Scientist: The surface this minibinder covers belongs to a phosphoesterase from Oceanirhabdus, possibly a single domain of it, and takes in a helix with neighbouring strand and loop residues.

The target sequence is: MKIAVLSDTHGNKSMMSRAVEKIQHCDVVIHLGDNDRDVEYLRRYIELPFHVVRGNCDFGSKAPNELLQHVGGKKILMTHGHKYNVKYSLMRLIYRGEEADADIILFGHTHAPMKEYNQNTLIMNPGSVGNPRMGPATIGLIEIKGEVIQSSIVEI

The starting binder is: MPRLSEESIRELERLMEAGEFEEFKRRALEVMRELGEESGESGEAYLERKILLFGGSAEELFRSEENAYYVFKYLKHRYEKLRRRR

Structure prediction before any mutation:
Amino acid sequence: MKIAVLSDTHGNKSMMSRAVEKIQHCDVVIHLGDNDRDVEYLRRYIELPFHVVRGNCDFGSKAPNELLQHVGGKKILMTHGHKYNVKYSLMRLIYRGEEADADIILFGHTHAPMKEYNQNTLIMNPGSVGNPRMGPATIGLIEIKGEVIQSSIVEI
Amino acid sequence: MPRLSEESIRELERLMEAGEFEEFKRRALEVMRELGEESGESGEAYLERKILLFGGSAEELFRSEENAYYVFKYLKHRYEKLRRRR
């Protein structure tokens, strides 16, 4: 199971096209919001299932604030992160993942990539496709092979 | 040396409800170390890793009552998971 994780695309079609080139071999795409409507653009070029959550800039969106889904036999908590104040501390988000028995916690909002493990739980921010804070635009890639979770942050 | 137990968790709750935040911080760090030891790690290595992940430093992790509350909830939940394995 190969998972592409995108966040904070902010309507940047040029950078989204670069991201599309990097994820053609994936089985599923996760979009963490800002802006969830960018999924409409991405779907023109990617014929894969999408999981989508809304961000703080996605006013009026019908996408949920949070998803908890089984993907590749792993329980994945998906959130933009703004509701958990992730710019200030990960403590609330980590507790939510602990409460949900998540194997993977995905968040955005900070526009800064992050990949860490808390016990056997992967915590990842893919960075920003459309508006990175420092350094290059990035995406997340996750591969699930049985019980093993492999992850990377990829420059686009 | 106190062993990690249900009483450890109840003590943390009492300290937080009583507003005894300095004692809460000390005891919470001790409980976190004990959780690491129960998991087969060095308690100090476990504690350092969790502090960095959760807040960057112990000072930042406990800078607000809200953060302290979520530290308590996390420790309680981890203890309950550990107990189910016993």
């Amino acid at each position: 199971m190969k998972i592409a994780v995108l966040s904070d695309t902010h309507g940047n079609k040029s950078m989204m096209s670069r991201a599309v080139e990097k994820i053609q071999h994936c089985d599923v795409v996760i979009h963490l919001g800002d802006n969830d409507r960018d999924v409409e653009y991405l779907r023109r070029y990617i014929e894969l299932p999408f999981h989508v959550v809304r961000g703080n800039c996605d006013f009026g969106s019908k996408a949920p604030n949070e998803l908890l889904q089984h993907v590749g036999g792993k329980k994945i908590l998906m959130t933009h992160g703004h509701k958990y104040n992730v710019k200030y501390s990960l403590m609330r988000l980590i507790y939510r993942g602990e409460e949900a028995d998540a194997d993977i916690i995905l968040f955005g909002h900070t526009h800064a990539p992050m990949k860490e493990y808390n016990q056997n739980t992967l915590i990842m921010n893919p960075g920003s496709v459309g508006n990175p804070r420092m350094g290059p635009a990035t995406i997340g890639l996750i591969e699930i092979k049985g019980e093993v979770i492999q992850s990377s942050i990829v420059e686009i | 040396m106190p062993r990690l137990s249900e009483e450890s968790i109840r003590e943390l709750e009492r300290l937080m409800e009583a507003g005894e935040f300095e004692e809460f911080k000390r005891r919470a760090l001790e409980v976190m170390r004990e959780l690491g030891e129960e998991s087969g790690e060095s308690g100090e290595a476990y504690l350092e890793r969790k502090i960095l992940l959760f807040g960057g430093s112990a000072e930042e992790l406990f800078r607000s009552e809200e953060n302290a509350y979520y530290v308590f909830k996390y420790l309680k939940h981890r203890y309950e998971k550990l107990r189910r394995r016993r």

What does that surface offer?

Colleague: The target's helix presents nonpolar Met91 and Ile94, aromatic Tyr88 and Tyr95, and charged Arg92 and Glu98. Beside it lie Glu116, Asn118, Gln119 and Ile123. The binder covers this patch with its third and fourth helices. All the structures here are computed, and every change in binding is a model's estimate, with nothing measured.

Scientist: Each design mutates the best design so far, beginning with that starting binder. What does asparagine 67 to glutamate do?

Colleague: Predicted affinity stays about level. In the binder's fourth helix, Asn67 only grazes the target's Ser89 and Met91. Glutamate rests against the target's Tyr88 and forms a salt bridge with its Arg92, but the binder's Lys50 loses a hydrogen bond to the target's Gln119. The gains and losses may cancel, and the mutation is not kept.

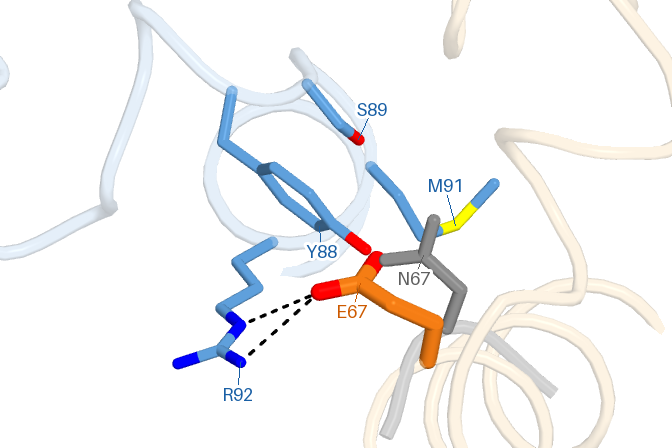
Asparagine 67 to glutamate near the target's Tyr88, Ser89, Met91 and Arg92, with the old side chain gray, the new one orange and target residues blue. Throughout, dashed lines are the polar contacts of just the one model drawn; the discussion ignores those that don't recur across predictions.

Scientist: How about lysine 73 to glycine?

Colleague: That design is predicted to bind far more weakly. Lys73, also in the fourth helix, lies against the target's Tyr95, and lysine's long hydrocarbon stem suits an aromatic ring. Glycine removes that surface and may loosen the helix. The model cannot place this variant reliably, so the explanation is an inference.

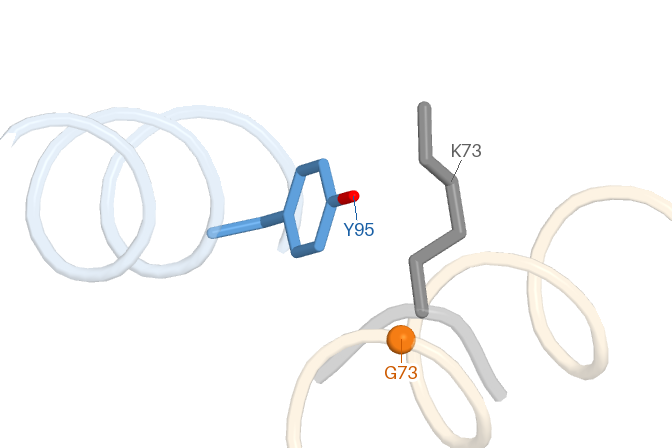
Lysine 73 to glycine beside the target's Tyr95.

Scientist: And lysine 73 to valine?

Colleague: Again predicted affinity falls steeply, with no trustworthy placement. Valine is nonpolar but short, and its branching near the backbone suits helices poorly. Both replacements suggest that this position needs reach toward the target's Tyr95, a helix-friendly residue, or both. Lys73 stays.

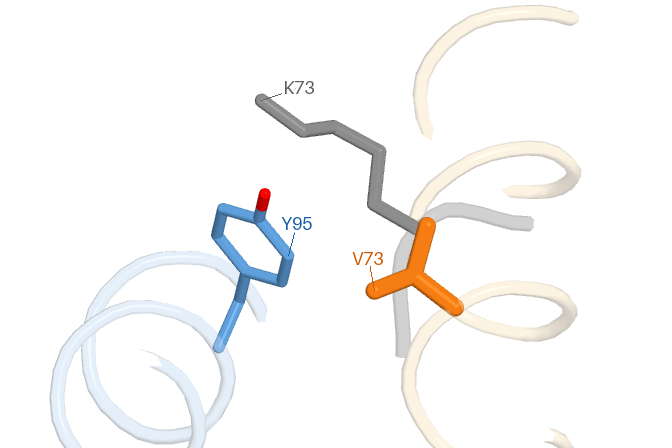
Lysine 73 to valine beside the target's Tyr95.

Scientist: What happens with tyrosine 70 to aspartate together with lysine 81 to glutamine?

Colleague: The pair is predicted to be very harmful. Along the binder's fourth helix, Tyr70 sits against the target's Arg92 and Tyr95, while Lys81 forms salt bridges with the target's Glu98 and Asp101. The mutations remove a broad ring and a complementary charge. Either could matter, and the resulting complex is too uncertain to tell.

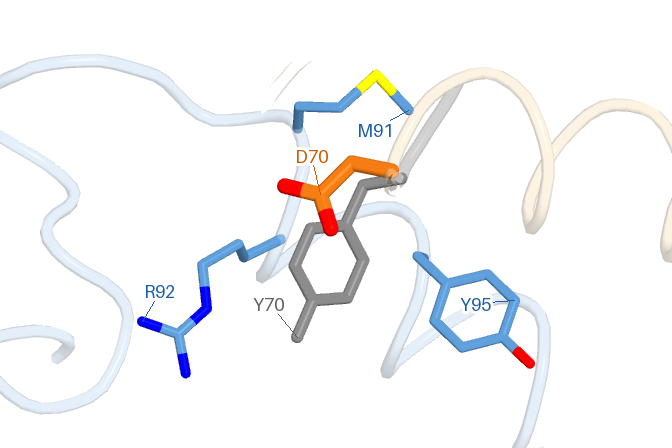
Tyrosine 70 to aspartate, laid onto the earlier design's pose, with the target's Met91, Arg92 and Tyr95.

Scientist: What about histidine 77 to phenylalanine?

Colleague: It is predicted to weaken binding. His77, in the fourth helix, touches the target's Glu98 and hydrogen bonds to it. Phenylalanine keeps a ring but cannot make that bond, and may be a poor neighbour for an acid. Its own contacts are unclear, and histidine remains.

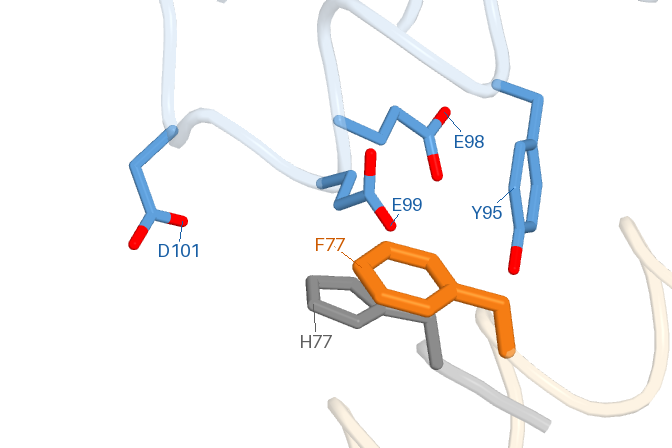
Histidine 77 to phenylalanine near the target's Tyr95, Glu98, Glu99 and Asp101.

Scientist: How does phenylalanine 54 to leucine fare?

Colleague: Predicted affinity falls. Phe54, in the binder's third helix, nestles against the target's Met91 and Ile94, and its backbone hydrogen bonds to the target's Ser89. Leucine gives no dependable structure to inspect, but it may fill this nonpolar site less well than a flat ring. The starting binder is still the best design so far.

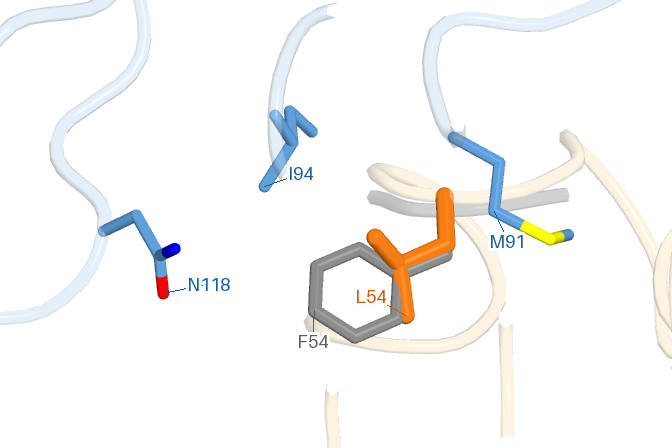
Phenylalanine 54 to leucine with the target's Met91, Ile94 and Asn118.

Scientist: And serine 42 to aspartate?

Colleague: This design is predicted to bind more tightly, and becomes the best design so far. Position 42 is in a binder loop, and neither residue keeps any contact with the target. Elsewhere, the binder's Asn67 gains a hydrogen bond to the target's Ser89. The effect may be indirect, but the contacts do not show how it arises.

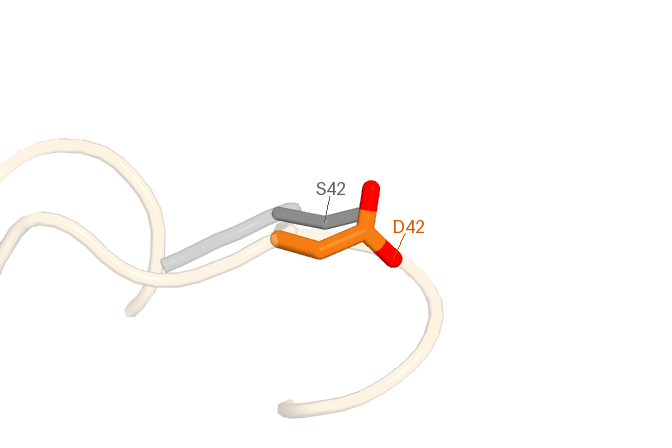
Serine 42 to aspartate, with no target residue close enough to draw.

Scientist: What comes of glutamate 60 to arginine?

Colleague: Predicted affinity rises, so Arg60 is carried forward with Asp42. Glu60, in the loop before the fourth helix, has no lasting hold on the target. Arg60 hydrogen bonds with the target's Tyr88, including its backbone. Arginine is long and donates hydrogen bonds, which plausibly lets the loop grip this end of the target's helix.

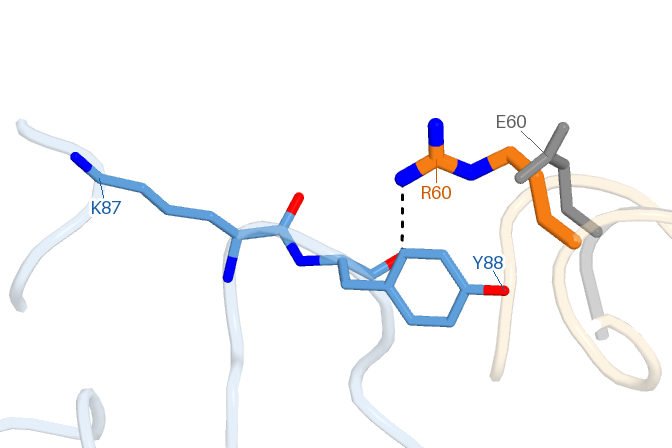
Glutamate 60 to arginine beside the target's Lys87 and Tyr88.

Scientist: Does arginine 83 to lysine change anything?

Colleague: It is predicted to be harmless, though no improvement, and is not kept. Both residues are positive, and neither engages the target from this spot near the end of the binder's fourth helix.

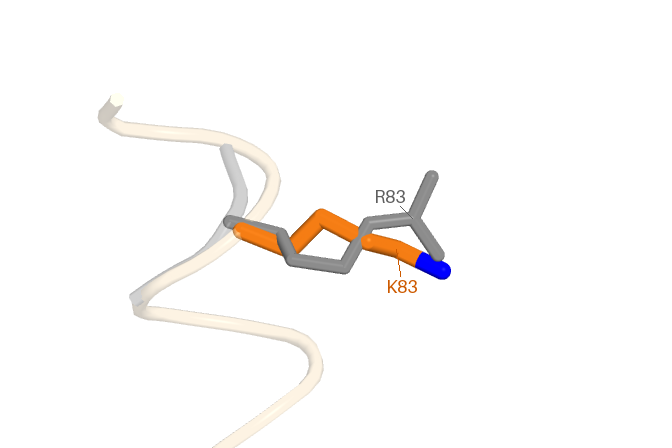
Arginine 83 to lysine, with no target residue near enough to show.

Scientist: What about glycine 36 to serine with lysine 50 to glutamate?

Colleague: Together they are predicted to weaken binding greatly. Gly36, in the binder's second helix, makes no regular target contact, whereas Lys50, in the third, hydrogen bonds to the target's Asn118 and Gln119. Glutamate cannot donate those bonds and may bring negative charge near the target's Glu116. However, the variant's position is unresolved, and serine could also disturb the binder's fold.

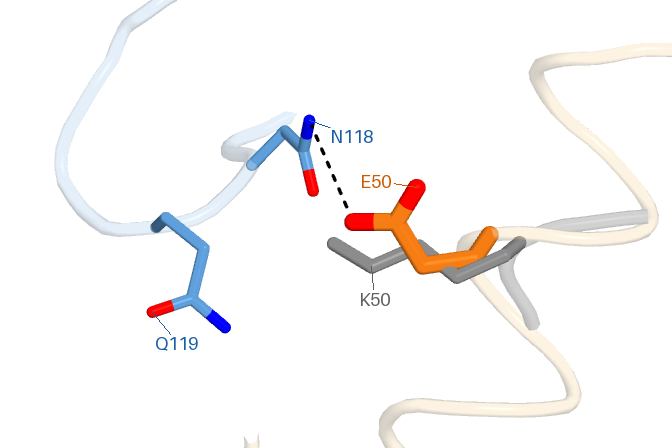
Lysine 50 to glutamate with the target's Asn118 and Gln119.

Scientist: And tyrosine 70 to histidine with lysine 81 to leucine?

Colleague: Predicted affinity falls sharply, and no reliable complex emerges. Histidine offers a smaller ring to the target's Arg92 and Tyr95, and leucine cannot form salt bridges with its Glu98 and Asp101. As in the earlier pair, both binder positions change at once, so their contributions cannot be separated.

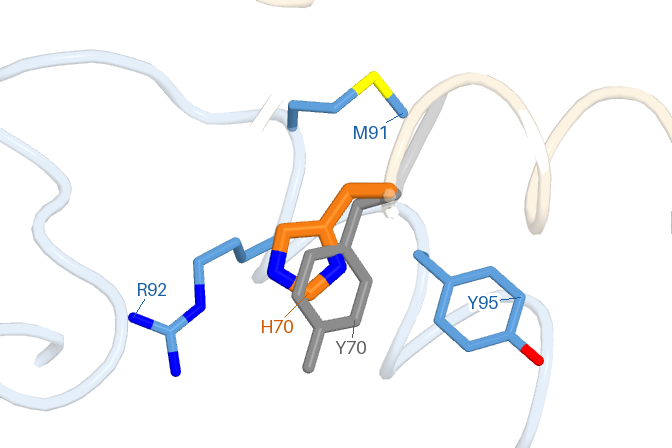
Tyrosine 70 to histidine, overlaid on the earlier design's pose, with the target's Met91, Arg92 and Tyr95.

Scientist: What does leucine 53 to glycine do?

Colleague: The model predicts much weaker binding. From the binder's third helix, Leu53 fits among the target's Ile94, Glu116, Asn118 and Ile123, where helix meets strands. Glycine probably leaves a hollow there and makes the binder's helix more flexible, though the model settles on no clear arrangement.

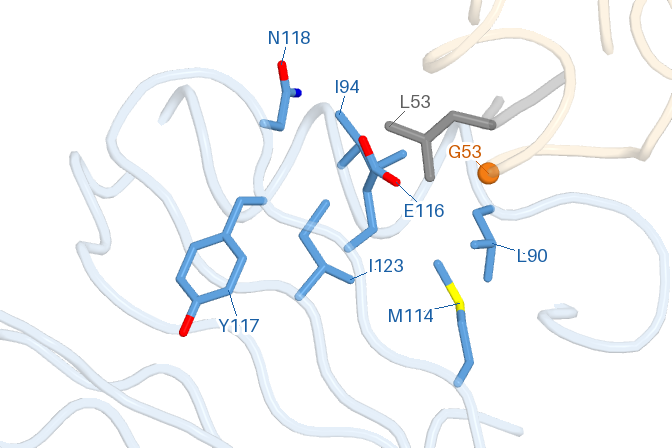
Leucine 53 to glycine among the target's Ile94, Glu116, Asn118, Ile123 and their neighbours.

Scientist: How about arginine 60 to tyrosine with tyrosine 74 to methionine?

Colleague: That combination is predicted to be severely harmful. The binder gives up Arg60, which bonds to the target's Tyr88, and the fourth-helix ring of Tyr74, which spans the target's Met91, Ile94 and Glu98. Flexible methionine may cover that patch poorly, but with paired mutations and a doubtful structure, neither can be singled out.

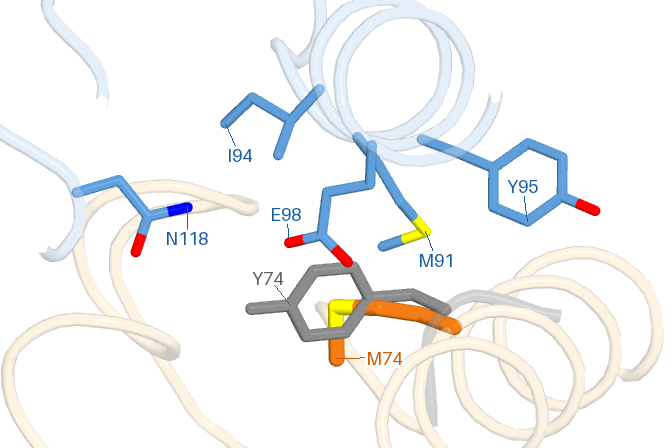
Tyrosine 74 to methionine with the target's Met91, Ile94, Tyr95, Glu98 and Asn118.

Scientist: What does phenylalanine 54 to leucine do in the current background?

Colleague: Here predicted affinity falls a long way. The binder's Phe54 now touches the target's Asn118 as well as Met91 and Ile94, and its backbone bonds to the target's Ser89, Leu90 and Met91. Leucine again has no secure placement. It has the same backbone groups, so I infer that the ring helps seat this part of the binder.

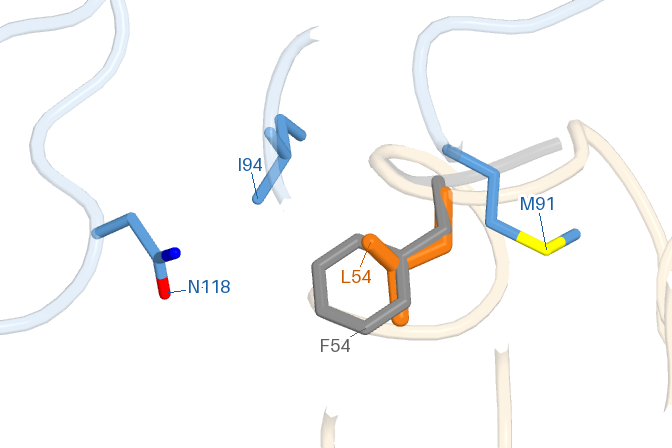
Phenylalanine 54 to leucine beside the target's Met91, Ile94 and Asn118.

Scientist: And serine 64 to aspartate?

Colleague: Predicted binding is essentially unchanged. Either residue in this binder loop only brushes the target's Tyr88, and the new charge finds no partner. Serine stays.

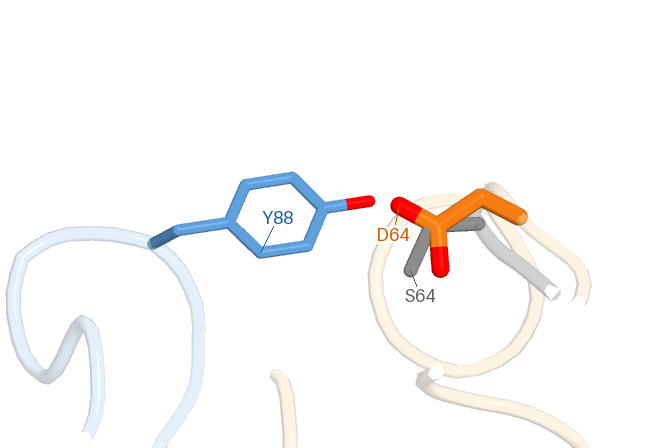
Serine 64 to aspartate near the target's Tyr88.

Scientist: What about glutamate 34 to leucine with arginine 63 to tyrosine?

Colleague: They are predicted to strengthen binding, and both join the best design so far. Position 34, in the binder's second helix, stays clear of the target. In the loop, Arg63 leans on the target's Tyr88, and Tyr63 preserves that contact while its hydroxyl can supply the new hydrogen bond to the target's Asn85. The binder's Arg60 also settles against Tyr88, and its Tyr74 bonds to the target's Asn118. The gain belongs to the pair.

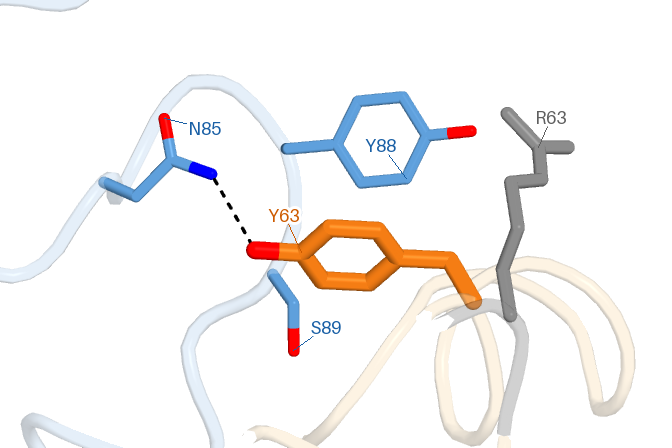
Arginine 63 to tyrosine with the target's Asn85, Tyr88 and Ser89.

Scientist: Then tyrosine 63 to isoleucine?

Colleague: That design is predicted to bind more weakly, so tyrosine stays. Ile63 loses both the bond to the target's Asn85 and the contact with its Tyr88. This suggests that the position needs length and a polar tip, although it does not tell us what the binder's Leu34 contributes.

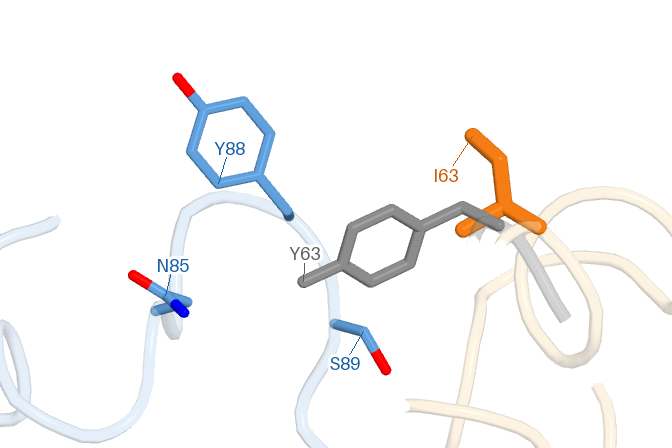
Tyrosine 63 to isoleucine near the target's Asn85, Tyr88 and Ser89.

Scientist: What happens with serine 64 to aspartate plus alanine 68 to aspartate?

Colleague: The pair is predicted to be helpful and is kept. Ser64 has no persistent contact, but Asp64 forms a salt bridge with the target's Arg92, to which the binder's Asn67 now hydrogen bonds too. Position 68, in the fourth helix, stays off the target. Asp64 alone made no predicted difference earlier, so the gain may depend on Asp68 or on the intervening mutations, such as losing the positive Arg63 next door.

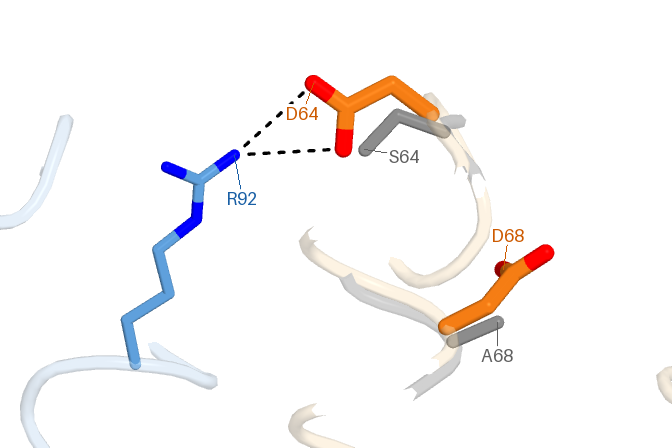
Serine 64 to aspartate and alanine 68 to aspartate, with the target's Arg92.

Scientist: Which design is best overall?

Colleague: That last one, carrying Leu34, Asp42, Arg60, Tyr63, Asp64 and Asp68. It is predicted to bind far more tightly than the starting binder, and the model is confident of its interface.

Its sequence is: MPRLSEESIRELERLMEAGEFEEFKRRALEVMRLLGEESGEDGEAYLERKILLFGGSAERLFYDEENDYYVFKYLKHRYEKLRRRR

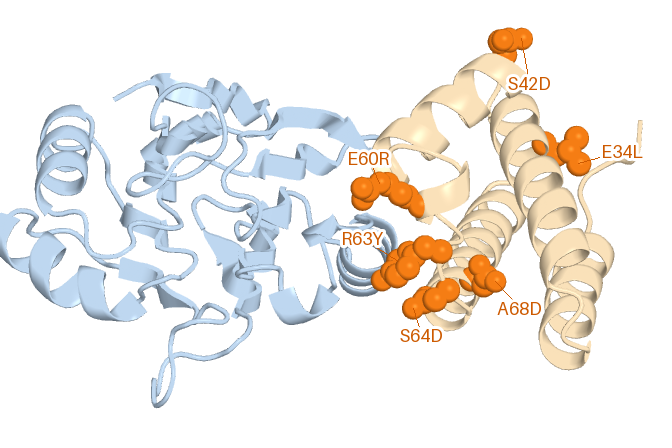
The final complex, with the target pale blue, the binder pale orange and side chains that differ from the start as orange spheres.

Scientist: So what does this target want from a binder?

Colleague: The predictions favor bulky nonpolar cover around the target's Met91 and Ile94, supplied by the binder's Leu53 and Phe54, and a long side chain like Lys73 against the target's Tyr95. The binder's Tyr70 and Tyr74 extend that cover, though they change only in paired mutations.

Around this core, they favor matched polar groups. The binder's Arg60 and Tyr63 offer long hydrogen-bonding side chains to the target's Asn85, Lys87 and Tyr88. Its Asp64, Glu66 and Asn67 meet the target's Arg92. Its His77, Arg78 and Lys81 face the target's acidic patch at Glu98 and Asp101, and its Lys50 bonds to the target's Asn118 and Gln119.

They argue against shrinking binder positions 53, 54 or 73, and against purely nonpolar residues at 63 or 77. Less certainly, they discourage removing the rings at 70 and 74 or the positive charges at 50 and 81. A new salt bridge does not guarantee higher predicted affinity, so each needs judging alongside the rest of the interface.